Scientist: The target is the FAD-binding FR-type domain of the heme-dependent oxidative N-demethylase beta subunit from Ectopseudomonas mendocina: STLLDVRVAAIRELTPVIREYSFEALASTLPGFSAGSHVQLHLPNGRRNAYSLLSDPADTRQYRIAVRQQDASRGGSRYLHQHLKVGDRLRLSPPANLFPLH

The starting minibinder is: METPLNIYKDYGATLIIHKGRAWLDLLDPNDPDGQYHVYIVSKEDFEELSRLSSIREIRRIIRRLARRYIRRLR

Colleague: All structures and binding effects discussed here are computed predictions rather than measurements.

Scientist: What does R72->Y do in the binder's second helix?

Colleague: Predicted binding is about the same, so the starting design remains the incumbent, the best so far. Arginine grazes target F99, while tyrosine rests against it and the binder shifts position, with no net benefit.

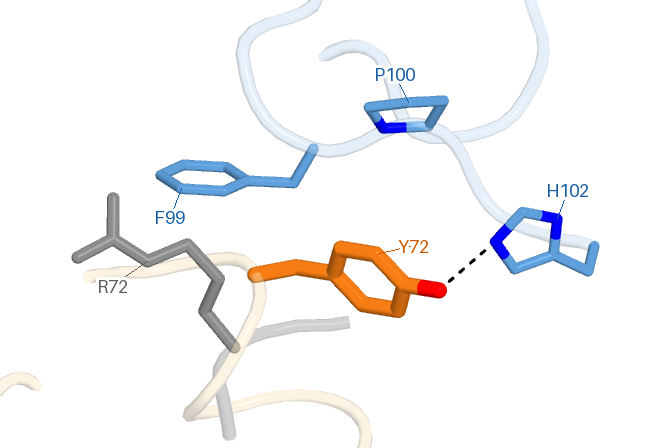
Binder R72->Y beside target F99, P100 and H102, with the old side chain gray, the new one orange and target residues blue. Dashes in these pictures mark polar contacts in a single prediction; the text counts only contacts that most of the models share.

Scientist: And P32->Y, in a binder loop?

Colleague: It is expected to make little difference and is not kept. Proline only brushes target R74, and tyrosine finds no lasting partner, although binder D25 gains a hydrogen bond to target Q70.

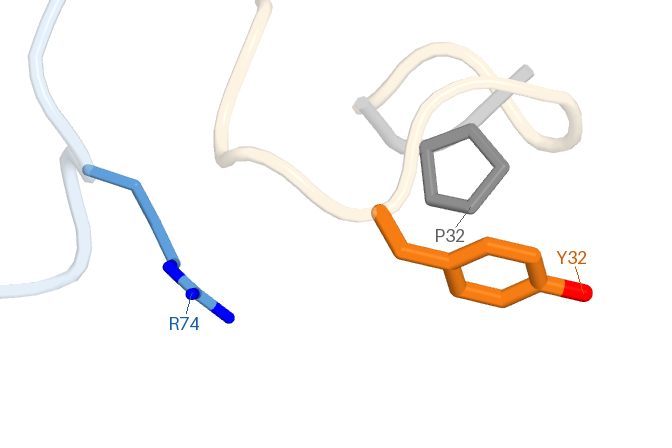
Binder P32->Y with target R74.

Scientist: What about H18->M/I70->Y?

Colleague: Predicted binding is weaker, so the incumbent stays. Binder H18, on strand 2, lies against target T15 and P16, while I70 has no steady contact. The mutant cannot be placed reliably. Losing the histidine ring may be responsible, but the pair leaves that open.

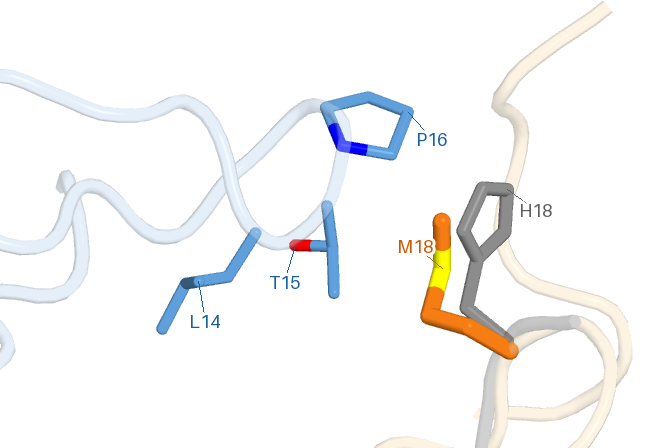
Binder H18->M, overlaid on the earlier pose, with target L14, T15 and P16.

Scientist: How does T14->Y/R68->I fare?

Colleague: Predicted binding hardly changes, and neither replacement is kept. Tyrosine leans on target R68 as threonine does, and the binder's own position 68 has no stable contact either way. The pose moves, and binder I40 meets target L54.

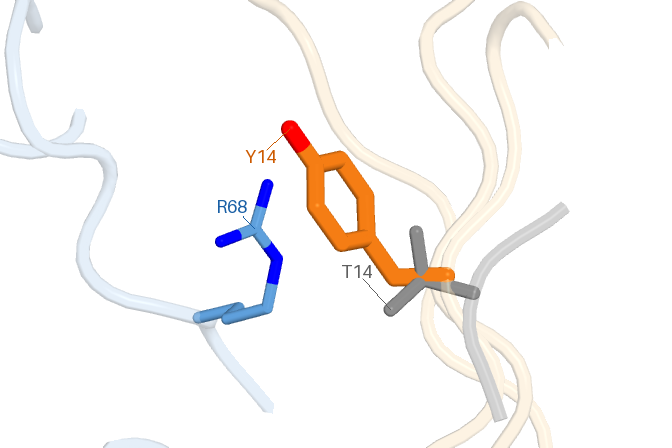
Binder T14->Y with target R68.

Scientist: What happens with D33->E?

Colleague: It is expected to be neutral, leaving the incumbent in place. The longer acidic side chain trades glancing contacts with target N49 and R74 for an equally faint one with R48. Binder I40 again reaches target L54.

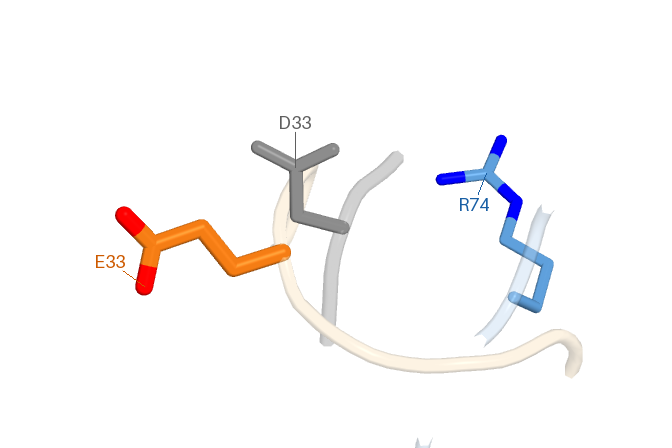
Binder D33->E with target R74.

Scientist: And W23->Y/Y39->W, on strands 3 and 4?

Colleague: Predicted binding is similar, so the incumbent stands. Tyrosine at 23 covers the same target L14, T15 and I18. Tryptophan at 39 loses the hydrogen bond to target S52 but lies against S52 and G36, and binder I40 meets target L54. Both positions seem to tolerate another aromatic ring.

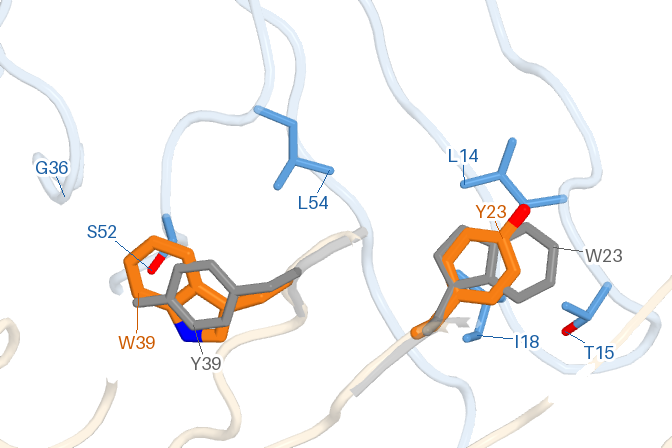
Binder W23->Y/Y39->W with target L14, T15, I18, G36, S52 and L54.

Scientist: What does H18->Y do?

Colleague: Predicted binding is far stronger, and this mutant becomes the incumbent. Tyrosine touches the same target T15 and P16 as histidine, so new partners do not explain the gain. Its larger ring may cover that surface better, since aromatic faces often stack well on proline.

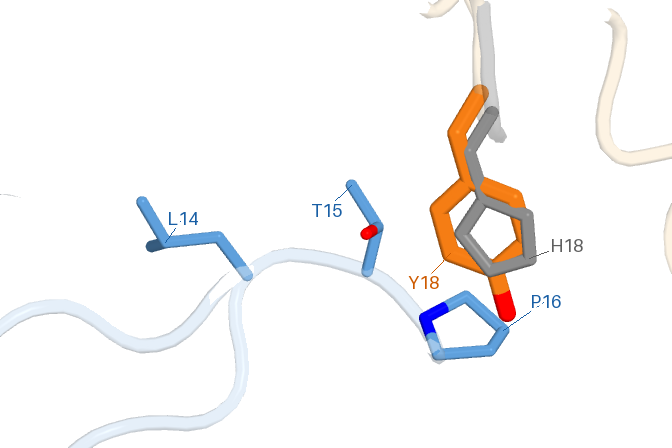
Binder H18->Y with target L14, T15 and P16.

Scientist: On that background, what about D25->A/R72->Y?

Colleague: The pair is expected to help, and both are carried forward. Binder R72 touches target G36, whereas tyrosine spans A35 and G36, small residues that may leave room for a flat ring. Alanine at 25 gives up a salt bridge with target R68 and only skims it.

Elsewhere, binder I16 moves from target R68 to V17, and binder D31 gains a hydrogen bond to target N49. Binder K9 nears the like-charged target R68, and binder R74 leaves target F99. Neither replacement can take sole credit, especially as R72->Y alone is neutral in the starting design.

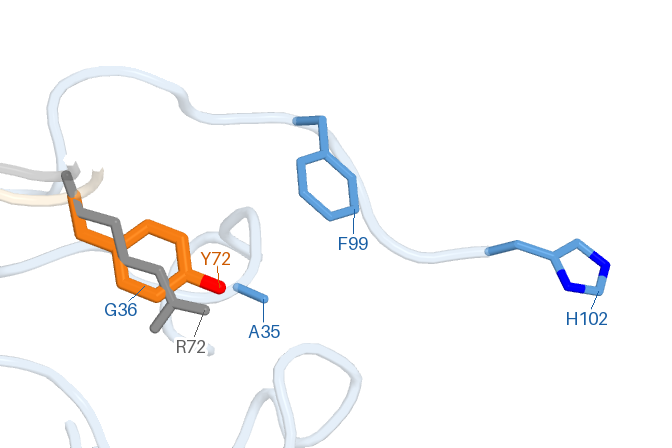
Binder R72->Y with target A35, G36, F99 and H102.

Scientist: How about L5->W/Y36->T?

Colleague: This is expected to hurt badly, and it is dropped. Tryptophan keeps leucine's contacts with target P16 and V17. Position 36 leaves target R68 and hydrogen-bonds to target D71 instead. Binder Q35 gains a bond to the target A50 backbone, but binder D31 and D33 lose theirs to target N49. Either bulk at 5 or the rearrangement around 36 could be the cost.

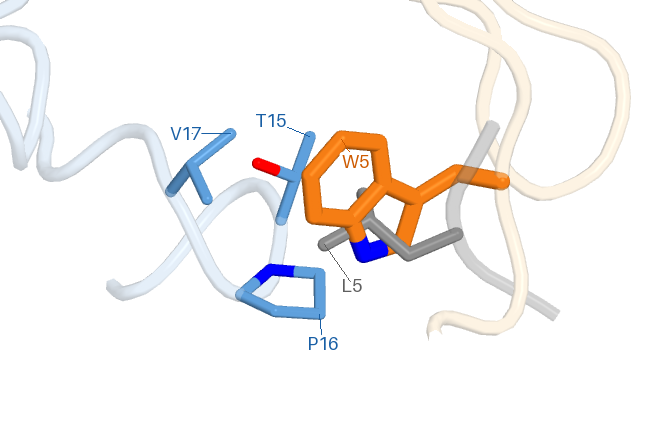
Binder L5->W with target T15, P16 and V17.

Scientist: And Y18->T/H37->M?

Colleague: Predicted binding is much weaker, so the incumbent holds. Binder Y18 covers target T15 and P16, while binder H37 nestles among target H38, A50, Y51 and S52, hydrogen-bonding to the serine's side chain and backbone. Methionine cannot reproduce that bonding, but the mutant has no dependable pose, and the blame cannot be divided.

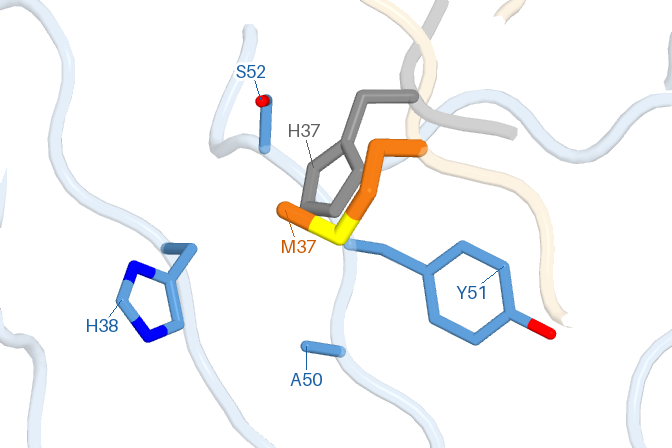
Binder H37->M with target H38, A50, Y51 and S52.

Scientist: What about Y18->T/G34->L?

Colleague: It is expected to hurt greatly and is also discarded. Again, no reliable placement emerges. Binder G34 has no steady target contact, though glycine may help its loop turn. The shared Y18->T suggests that threonine cannot replace a ring over target T15 and P16, but neither mutant isolates it.

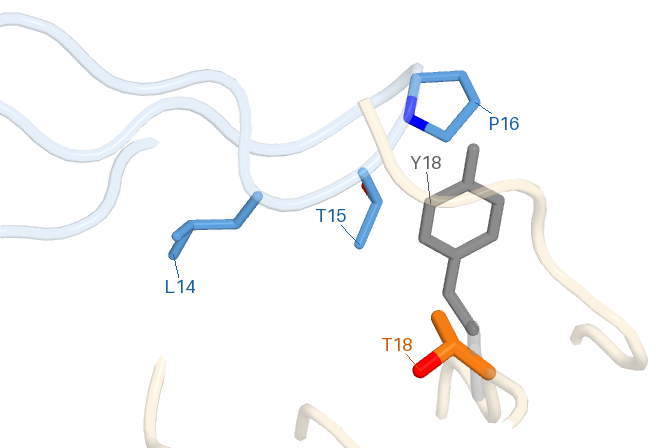
Binder Y18->T, overlaid on the earlier pose, with target L14, T15 and P16.

Scientist: What comes of I16->V/Y36->E?

Colleague: Predicted binding is stronger, making this the incumbent. The smaller valine keeps target I18 and lets go of V17. Glutamate forms a salt bridge with target R68, where tyrosine simply rests against it. That charge pairing plausibly outweighs the lost hydrogen bonds from binder D31 and D33 to target N49, though valine may contribute too.

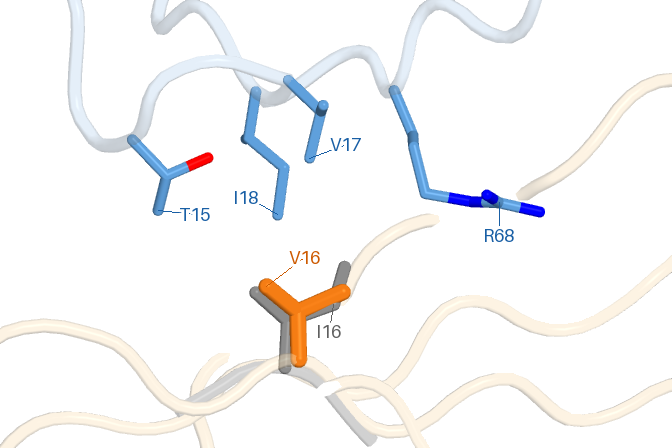
Binder I16->V with target T15, V17, I18 and R68.

Scientist: And Y39->S/Y72->M?

Colleague: These are expected to hurt, so both tyrosines stay. Serine at 39 loses the hydrogen bond to target S52 and scarcely reaches S52 or L54. Methionine at 72 retains target G36 but loses A35 and L101. Reduced coverage at either site could explain it.

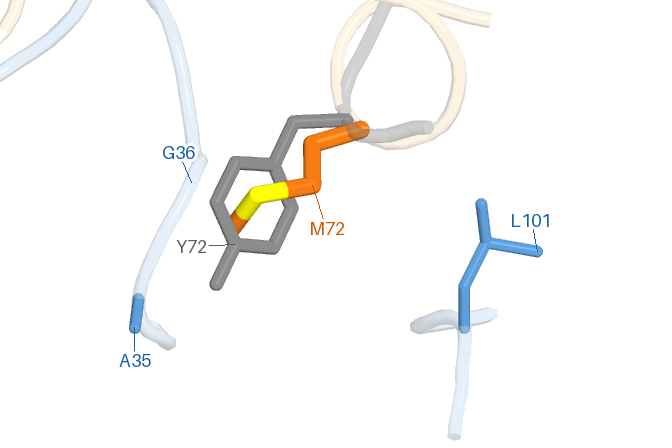
Binder Y72->M with target A35, G36 and L101.

Scientist: What does L27->V do on strand 3?

Colleague: Predicted binding is essentially unchanged, as is the incumbent. Neither side chain makes lasting contact with the target, which probably explains the indifference.

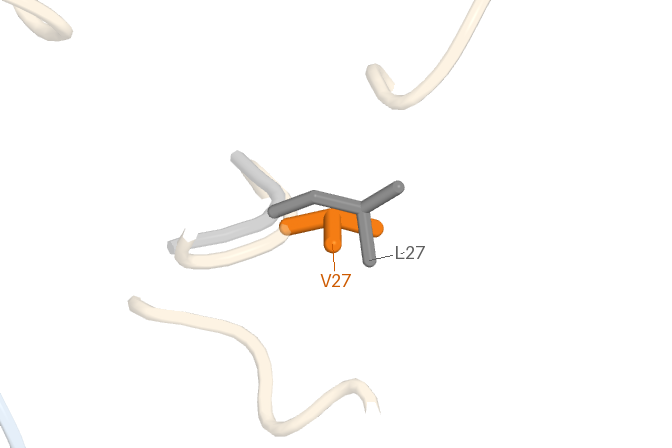
Binder L27->V, with no target residue close enough to draw.

Scientist: And H37->N, on strand 4?

Colleague: Predicted binding is far weaker, so histidine stays. Asparagine touches target A50 and hydrogen-bonds to its backbone, but loses target H38, Y51 and S52. As the pose shifts, binder Q35 leaves target Y51, binder Y39 loses its bond to target S52, and binder Y72 leaves target A35. This single replacement suggests that histidine's shape and bonding together anchor the wider interface.

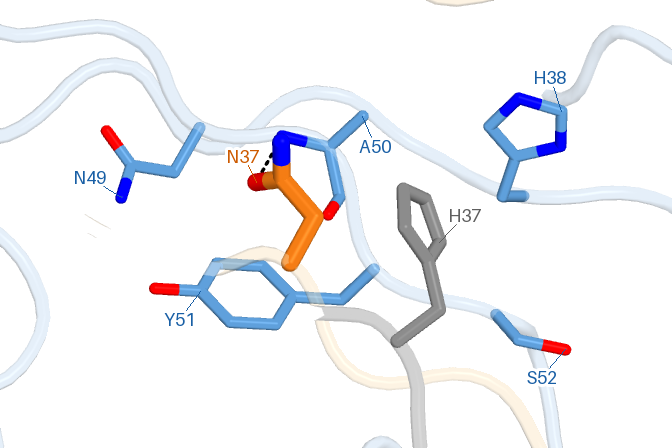
Binder H37->N with target H38, N49, A50, Y51 and S52.

Scientist: How does V38->L/Y39->L fare?

Colleague: It is expected to hurt severely and is not adopted. Position 38 goes from touching target A66 and V67 to I18, A66 and R68. Leucine at 39 loses the hydrogen bond to target S52 and only brushes S52 and L54. Binder Y69 gains target L101, but binder H37 no longer sits snugly on target S52, and binder Y72 loses target A35. The pair may disturb how strand 4 seats.

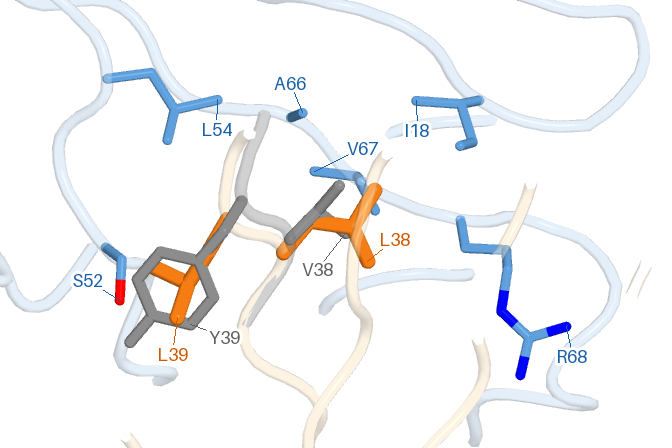
Binder V38->L/Y39->L with target I18, S52, L54, A66, V67 and R68.

Scientist: What about Y18->R?

Colleague: Predicted binding is much weaker, and tyrosine is retained. The ring over target T15 and P16 gives way to a flexible, charged chain, and no trustworthy pose remains. Arginine probably suits that uncharged patch poorly.

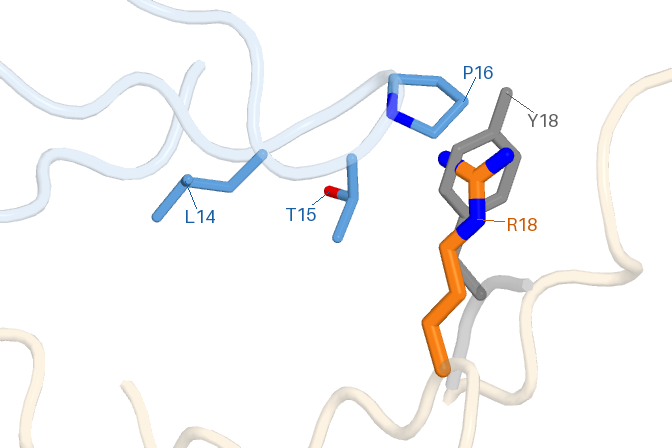
Binder Y18->R with target L14, T15 and P16.

Scientist: Which design is best overall?

Colleague: The incumbent carrying I16->V/H18->Y/D25->A/Y36->E/R72->Y, with a confidently modelled interface and far stronger predicted binding than the start. Its sequence is: METPLNIYKDYGATLVIYKGRAWLALLDPNDPDGQEHVYIVSKEDFEELSRLSSIREIRRIIRRLARRYIRYLR

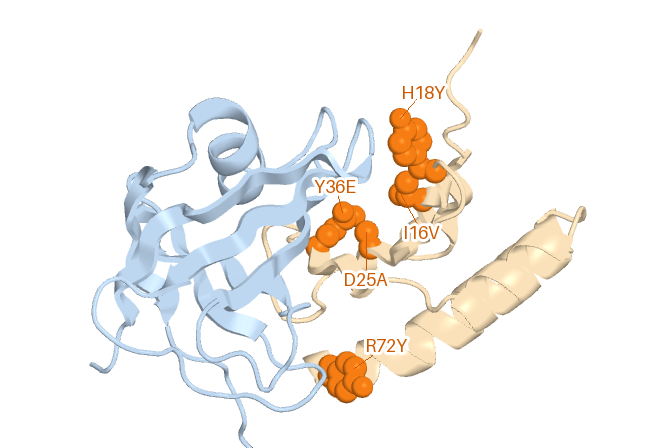
The final complex, with the target pale blue, the binder pale orange and side chains that differ from the start as orange spheres.

Scientist: What does this target want from a binder?

Colleague: The predictions most clearly favor tyrosine at binder position 18, over target T15 and P16, and histidine at 37, bonded to target S52. Paired replacements give less direct support for glutamate at 36 opposite target R68, an aromatic ring at 39 beside target S52, and tyrosine at 72 across target A35, G36 and L101.

Around these, the favored design uses modest hydrophobic side chains: L5 on target P16 and V17, V16 on target I18, and V38 on target A66 and V67. An aromatic ring at 23 covers target L14, T15 and I18.

The predictions argue against nonaromatic residues at 18 or 39 and against exchanging H37 for asparagine or methionine. They show little to gain from the replacements tried at peripheral binder positions 27, 32 and 33.